User: A tyrosine on a helix, flanked by methionine and valine, marks this site on a DUF6894 family protein from an unclassified Methylobacterium. The binder is a nanobody.

Target: MRYFFDVHAGSLSDWDDVGIFVKDLDDAVSHATYMLAVVLGDIDRLGGDRHAVIMIRDSSGIPIATVKGHGREEPRVIFSLRR

Starting nanobody: QVQLVESGGGLVQAGGSLRLSCAASGNIGRYNQWGWYRQTPGSQRELVATILNINRNSAGNTNYVDSVKGRFTISGDNAKNTVYLQMSSLKPEDTAVYYCNLVAFRAGTFKMYSYWGQGTQVTVSS

The two are predicted to dock like this:
């Protein structure tokens, strides 16, 4: 299935209009977690505040989960309620 | 700037095998997805196979369209910035132009970039 991965870090917001194909939502969360680690690592190297969010959207572009990073804490995964 | 060059297409008899290659120039990073797509005249380009590289580890991160499962294998060589599609037990229905795709996540911009090759013809005769 195709998912989209938007990046929010400080004043930077980047909407993913490309996406990647992964097996399921669990794999999408795993990919977003790796993206988060890359983003936080870059912020850390630049001396910024280690805070970023990856929003996962489904193939229809609907937000279905977020992966949040803050400081050195474990990433937090938040699933959207279906409505 | 990334450019993709496909090779390995050609004419093959049904039941035969063919190996496609796609090499990228430039820096593709450590978080990217390679894909092979195919297209016949009058149809939309369809996904064939993908391989997702997470921190240079791609084992088990493959996906295939059902019609090629068990016959096609996608693999990568990160040292050469190259993806392969090993095609076995080829059928006339596999005849198409095959396109290489790379989706790369760029850490400096935090953006996904999509790159396409120009395509290579695969023709499977009966």
């Amino acid at each position: 299935m195709r998912y989209f991965f938007d990046v929010h870090a400080g004043s930077l917001s980047d909407w993913d209009d490309v996406g990647i194909f992964v097996k399921d939502l669990d794999d999408a969360v795993s990919h977003a977690t790796y993206m988060l680690a890359v983003v936080l690592g870059d912020i850390d190297r630049l001396g910024g505040d280690r805070h970023a969010v990856i929003m996962i959207r489904d193939s229809s572009g609907i937000p279905i989960a977020t992966v949040k990073g803050h400081g050195r804490e474990e990433p937090r995964v938040i699933f959207s309620l279906r409505r | 700037q990334v450019q993709l060059v496909e090779s390995g297409g050609g004419l093959v008899q049904a039941g035969g095998s063919l190996r496609l290659s796609c090499a990228a120039s430039g820096n593709i990073g450590r978080y990217n997805q390679w894909g092979w797509y195919r297209q016949t005249p009058g149809s939309q380009r369809e996904l064939v196979a993908t391989i997702l590289n997470i921190n240079r580890n791609s084992a088990g991160n493959t996906n295939y369209v059902d019609s090629v499962k068990g016959r096609f294998t996608i693999s990568g060589d990160n040292a050469k910035n190259t993806v392969y599609l090993q095609m076995s037990s080829l059928k006339p229905e596999d005849t198409a132009v095959y396109y290489c795709n790379l989706v790369a996540f760029r850490a400096g911009t935090f953006k996904m970039y999509s790159y396409w090759g120009q395509g290579t013809q695969v023709t499977v005769s009966s």

Reply: Structures and binding outcomes here are all computed, with no experiment behind them. Numbering is sequential along each chain. Edited residues are the nanobody's, and their partners are the target's. The parent is the best design so far.

User: Tyr31 in CDR1 touches Tyr34 and Val38, Leu52 in CDR2 touches Ile20 and His31, and Phe105 in CDR3 touches Met35, Val38 and Val39. Should Y31F/L52F/F105L go into affinity maturation?

Reply: Yes; predicted binding improves greatly, and this mutant becomes the parent. Phe31 adds His31 and Met35, Phe52 lies against Val22, Asp27, Ser30 and His31, and Leu105 keeps only Met35. The nanobody's Thr50 and Asn61 gain hydrogen bonds to the Phe21 backbone and Asp27. Broader ring coverage of the helix may help, though no edit is isolated.

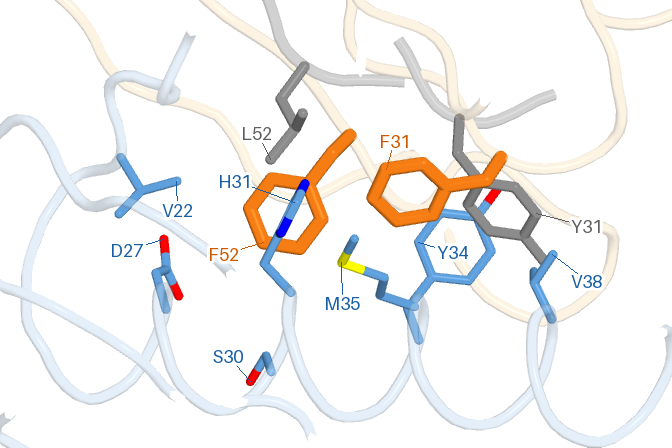
Y31F and L52F beside target His31, Tyr34 and Asp27, with old side chains gray, new ones orange and target residues blue. The close-ups each come from a single predicted structure, whose polar contacts are dashed; only those that persist from model to model count as bonds in the text.

User: Phe52 spans those four residues, while neighboring Asn53 grazes Tyr34. Does F52I/N53G bind more tightly or more loosely?

Reply: Far more loosely, by prediction. Ile52 reaches only His31 and Tyr34, Gly53 stays peripheral, and both new hydrogen bonds disappear. Isoleucine probably cannot cover what the ring does, although glycine may also loosen the loop.

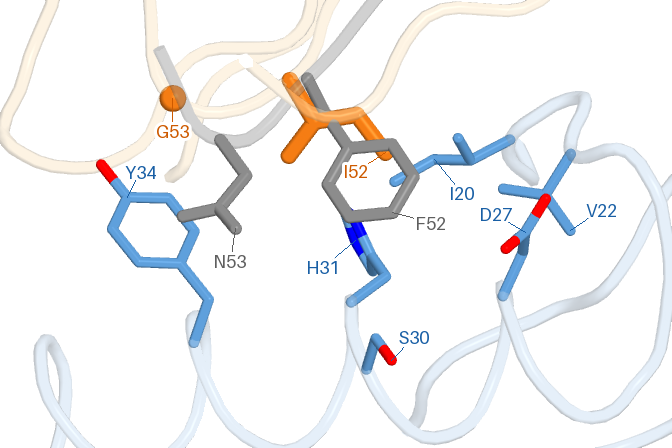
F52I and N53G near target Asp27, His31 and Tyr34.

User: In CDR3, Thr109 brushes Asp14, and Phe110 rests on Val7, Leu12, Val39 and Asp42. Would T109E/F110Q make the complex more or less stable?

Reply: Much less stable in the model, which finds no reliable docking arrangement. Glutamine may suit that largely hydrophobic patch poorly, and glutamate may repel Asp14.

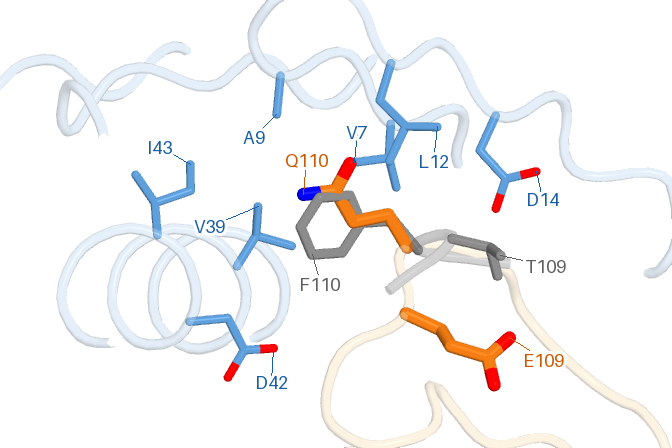
F110Q and T109E with target Val7, Leu12, Asp14 and Val39.

User: Should F52I/N53Y advance, replacing the same ring over Val22 through His31 and the asparagine beside Tyr34?

Reply: No; it is predicted to undermine binding severely. Ile52 holds only His31, and Tyr53 hardly meets Tyr34. Similar losses with tiny and bulky neighbors point toward the shared isoleucine.

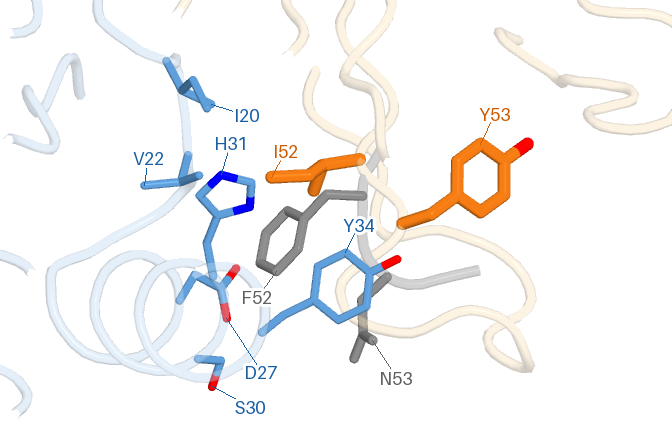
F52I and N53Y near target Val22, His31 and Tyr34.

User: Phe31 covers His31, Tyr34, Met35 and Val38, Thr50 bonds to Phe21's backbone, and Phe52 covers Val22, Asp27, Ser30 and His31. Is F31D/T50D/F52W tighter or looser?

Reply: Looser, the prediction says. Asp31 trades its packing for a backbone hydrogen bond to Tyr34, Asp50 only skims Phe21, and Trp52 shifts toward Tyr34, leaving Val22 and Asp27. Lost nonpolar contact is a plausible cause, but the three effects cannot be separated.

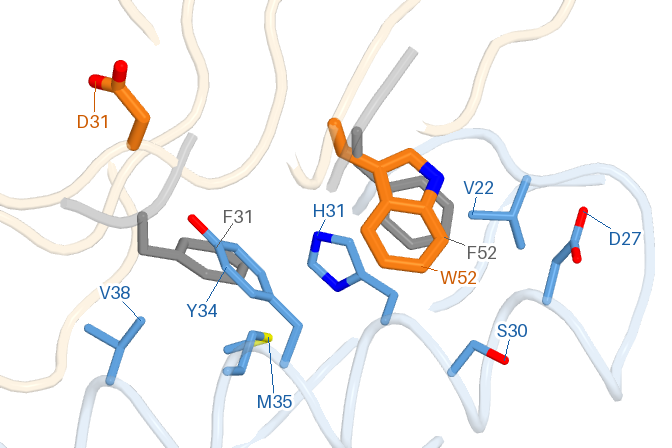
F52W and F31D along target Ser30, His31, Tyr34 and Met35.

User: Asn53 has only that faint contact with Tyr34. How stable is the complex with N53D alone?

Reply: About equally stable, as modelled, so the parent stays. Asp53 packs against Tyr34 and hydrogen-bonds to it, but the nanobody's Phe31 loses Val38 and Thr50 loses its bond. Gains and losses may cancel.

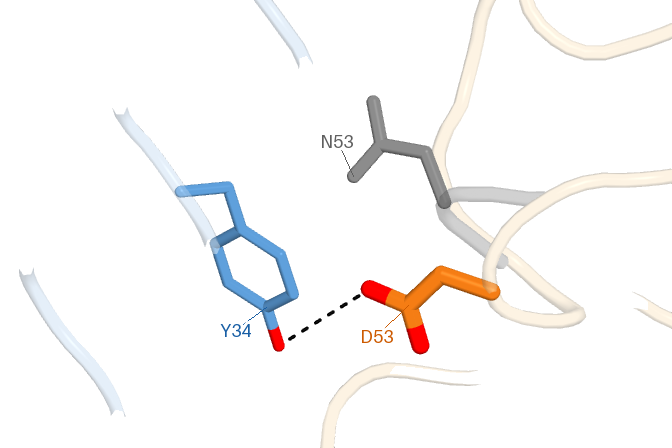
N53D beside target Tyr34, with the old binder laid onto the new pose.

User: Met112 in CDR3 touches Met35. Should M112L be kept?

Reply: Yes; it is expected to boost binding and becomes the parent. Leu112 touches Asp16 as well as Met35, while the nanobody's Phe110 gains a backbone hydrogen bond to Asp14 and Ser114 meets Val18. Leucine's compact shape may seat the loop better against the target's strand.

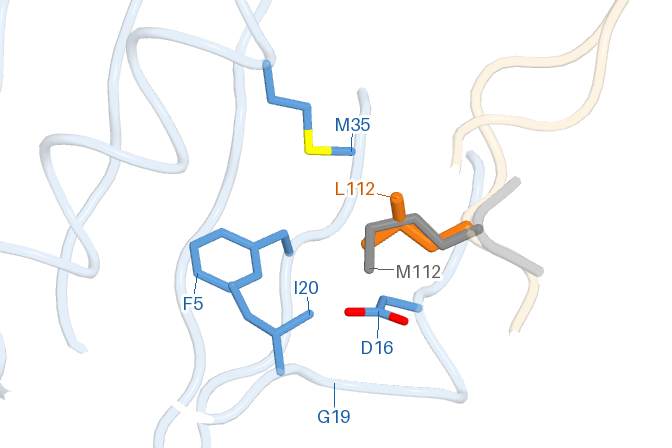
M112L among target Phe5, Asp16, Ile20 and Met35.

User: Asn32 in CDR1 grazes Tyr34, and Ser114 in CDR3 sits on Val18. Does N32G/S114K tighten or loosen binding?

Reply: It loosens predicted binding. Gly32 has no lasting contact, and Lys114 keeps Val18 but brings its positive charge near Arg2. Repulsion or a more flexible CDR1 could be responsible.

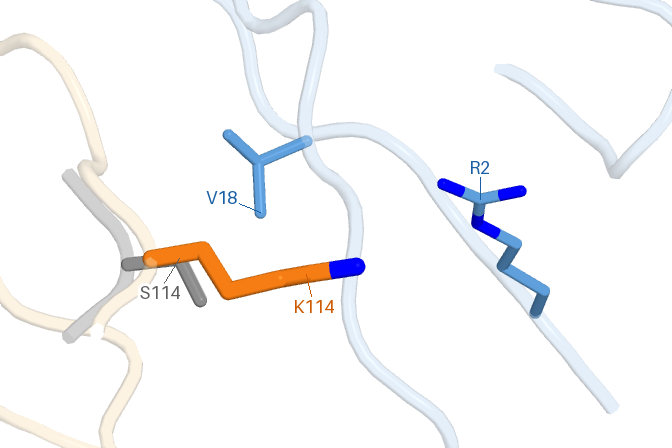
S114K near target Arg2 and Val18.

User: Would N53Q, lengthening the side chain that brushes Tyr34, change stability?

Reply: Computed stability is about the same, and the edit is left out. Gln53 still scarcely reaches Tyr34, suggesting a peripheral position. The nanobody's Thr50 bond vanishes here too, so that bond seems dispensable.

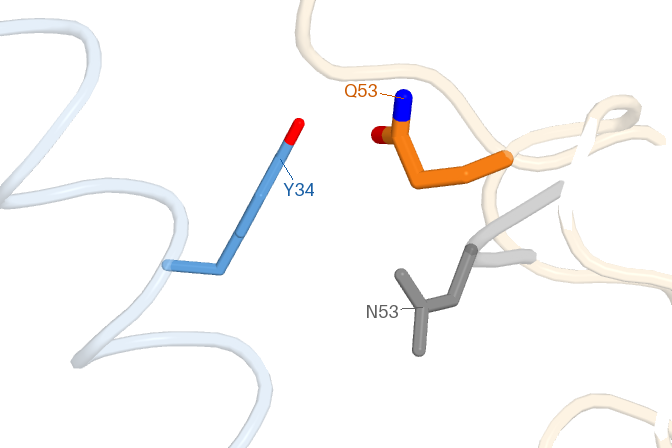
N53Q beside target Tyr34, with the old binder laid onto the new pose.

User: Should F52P go forward, in place of the ring on Val22, Asp27, Ser30 and His31?

Reply: No; predicted binding suffers badly, and no trustworthy pose emerges. Proline removes the broad flat surface and may also distort the CDR2 backbone.

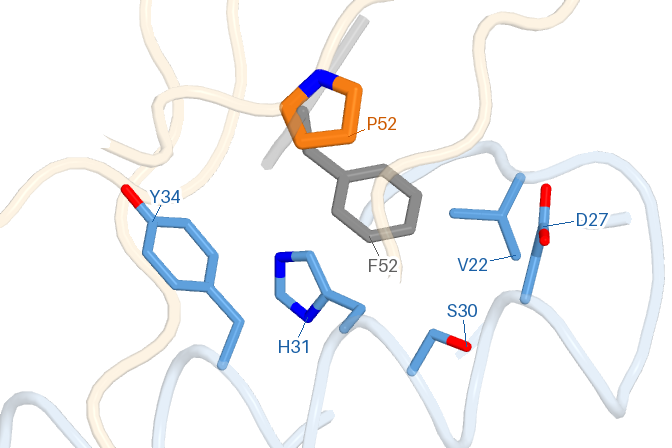
F52P laid onto the earlier design's pose, near target Val22, Asp27 and His31.

User: Leu105 touches only Met35. Is L105I tighter or looser?

Reply: Neither; it is modelled to bind about as well, and the parent stays. Ile105 also touches just Met35, a contact that either hydrophobic isomer can apparently supply.

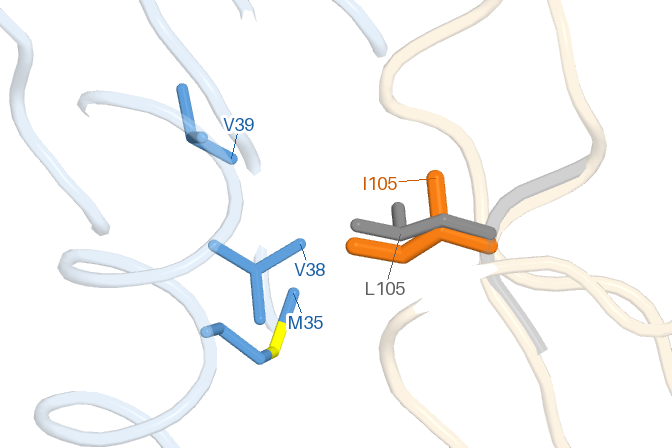
L105I near target Met35, Val38 and Val39.

User: Tyr113 in CDR3 skims Val18. Is the complex more or less stable with Y113F?

Reply: About equally stable in the prediction, so Tyr113 remains. Phe113 is just as marginal, and the hydroxyl seems to contribute little.

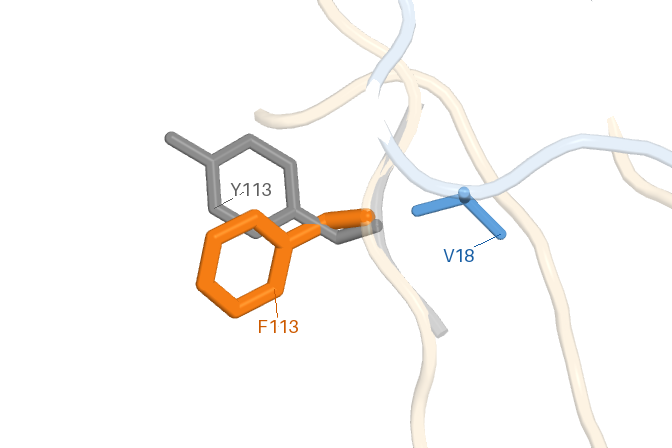
Y113F beside target Val18.

User: Leu112 lies against Asp16 and Met35. Is L112I worth taking into maturation?

Reply: No; it is expected to weaken binding. Ile112 keeps both partners and adds Val18, so the contacts do not explain the loss. Branching next to the backbone may suit this loop less well.

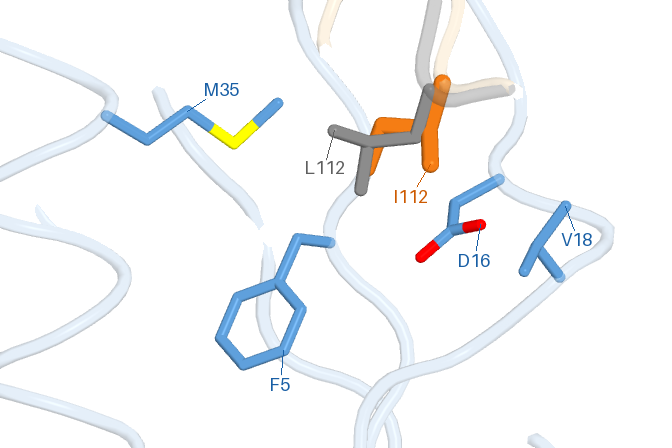
L112I among target Asp16, Val18 and Met35.

User: Phe52's partners are Val22, Ser30, His31 and the acidic Asp27. Does F52R bind more tightly or more loosely?

Reply: Far more loosely, according to the model. Arg52 forms a salt bridge with Asp27, but the ring's packing goes, as does the bond from the nanobody's Asn61 to Asp27. One charge pair apparently cannot replace a well-fitted ring.

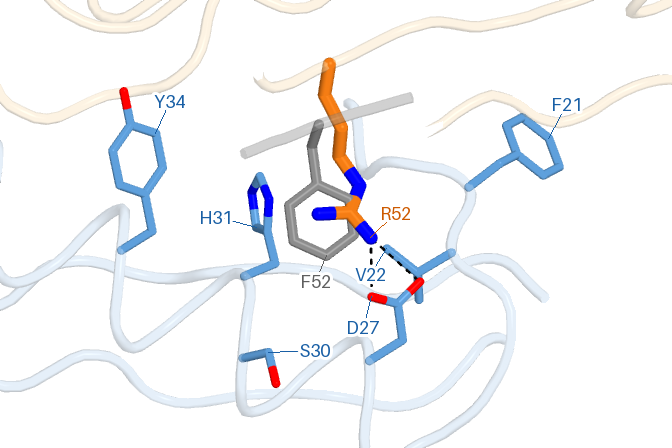
F52R near target Val22, Asp27, Ser30 and His31.

User: Phe31 spans His31, Tyr34, Met35 and Val38, Asn53 grazes Tyr34, and Ser114 touches Val18. What does F31L/N53M/S114L do to stability?

Reply: Predicted stability falls sharply. Leu31 retains only Tyr34 and Met35, Met53 finds no steady partner, and Leu114 stays on Val18. The nanobody's Phe52 also slips off Asp27 and Ser30. Reduced helix coverage may matter, but no single edit can be blamed.

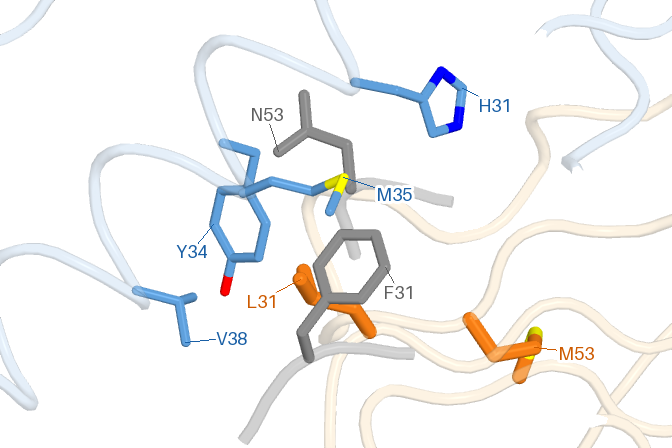
F31L and N53M near target His31, Tyr34, Met35 and Val38.

User: Leu105 rests on Met35 and Ser114 on Val18. Should L105F/S114P advance?

Reply: Yes; computed binding improves, making this mutant the parent. The restored Phe105 reaches Val39 as well as Met35, Pro114 keeps Val18, and the nanobody's Asn32 gains a backbone hydrogen bond to Tyr34. The ring may fill more space, and proline may stiffen CDR3, but their shares are unknown.

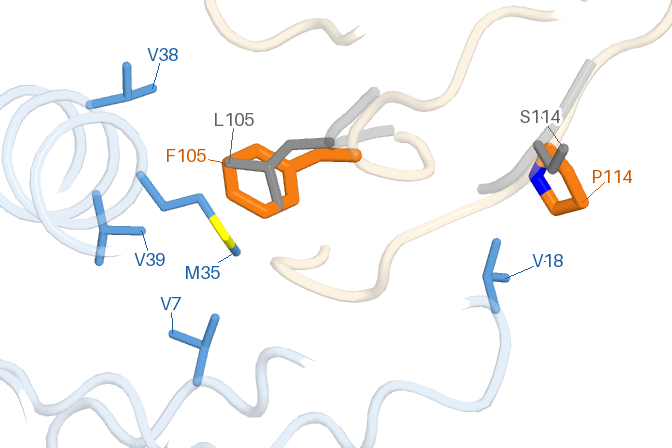
L105F and S114P with target Val18, Met35 and Val39.

User: Phe31 covers His31, Tyr34, Met35 and Val38, Phe105 covers Met35 and Val39, and Pro114 touches Val18. Is F31I/F105Y/P114M tighter or looser?

Reply: Much looser, by prediction. Ile31 merely brushes Tyr34, Tyr105 has no consistent contact, and Met114 stays on Val18. Losing both rings' hold on the helix is a likely reason, though removing proline may contribute.

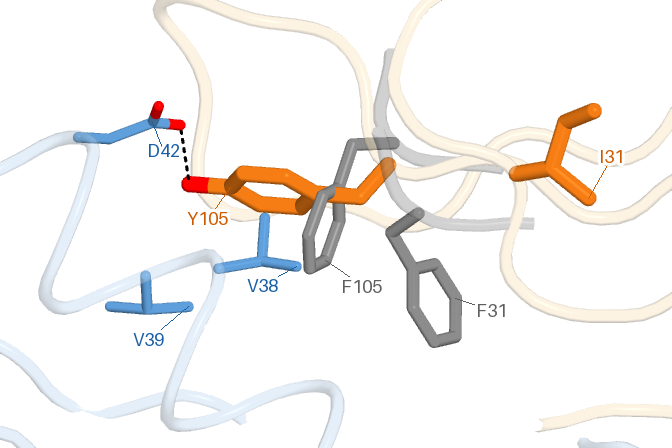
F31I and F105Y near target Val38, Val39 and Asp42, with the old binder laid onto the new pose.

User: Which design comes out best overall?

Reply: The one carrying Y31F/L52F/M112L/S114P, with position 105 back at its original phenylalanine. It is predicted to bind far better than the start, with a confidently modelled interface.

Final nanobody: QVQLVESGGGLVQAGGSLRLSCAASGNIGRFNQWGWYRQTPGSQRELVATIFNINRNSAGNTNYVDSVKGRFTISGDNAKNTVYLQMSSLKPEDTAVYYCNLVAFRAGTFKLYPYWGQGTQVTVSS

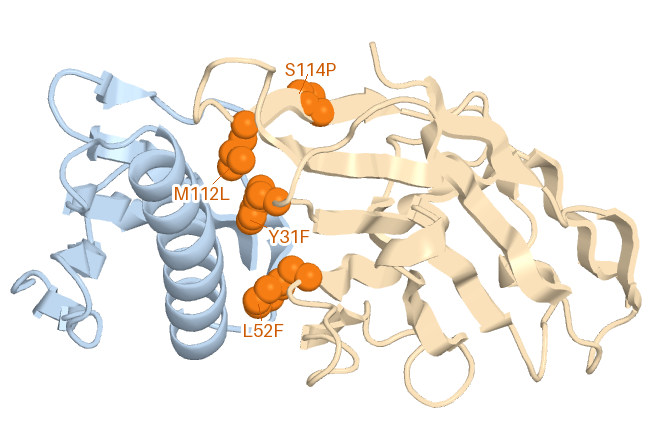
The final complex, target pale blue and binder pale orange, with side chains that differ from the start as orange spheres.

User: What does this target want from a binder?

Reply: The predictions favor phenylalanines spread along its helix. Binder Phe52 covers target Val22, Asp27, Ser30 and His31, and has the clearest support from single edits. Phe31 covers His31, Tyr34, Met35 and Val38, and Phe110 sits on Val7, Leu12 and Val39, though the evidence for both comes from combined edits.

At binder position 112, against Asp16 and Met35, leucine is preferred to methionine or isoleucine. A nonpolar residue at 105 suits Met35, with phenylalanine favored in combination with Pro114 on Val18. Binder positions 53 and 113 tolerate conservative changes.

The predictions argue against proline or arginine at 52 and, less directly, against isoleucine there, giving up the rings at 31 and 110, or placing a positive charge near target Arg2. An added hydrogen bond or salt bridge does not improve predicted binding in the mutants that give up ring packing for it.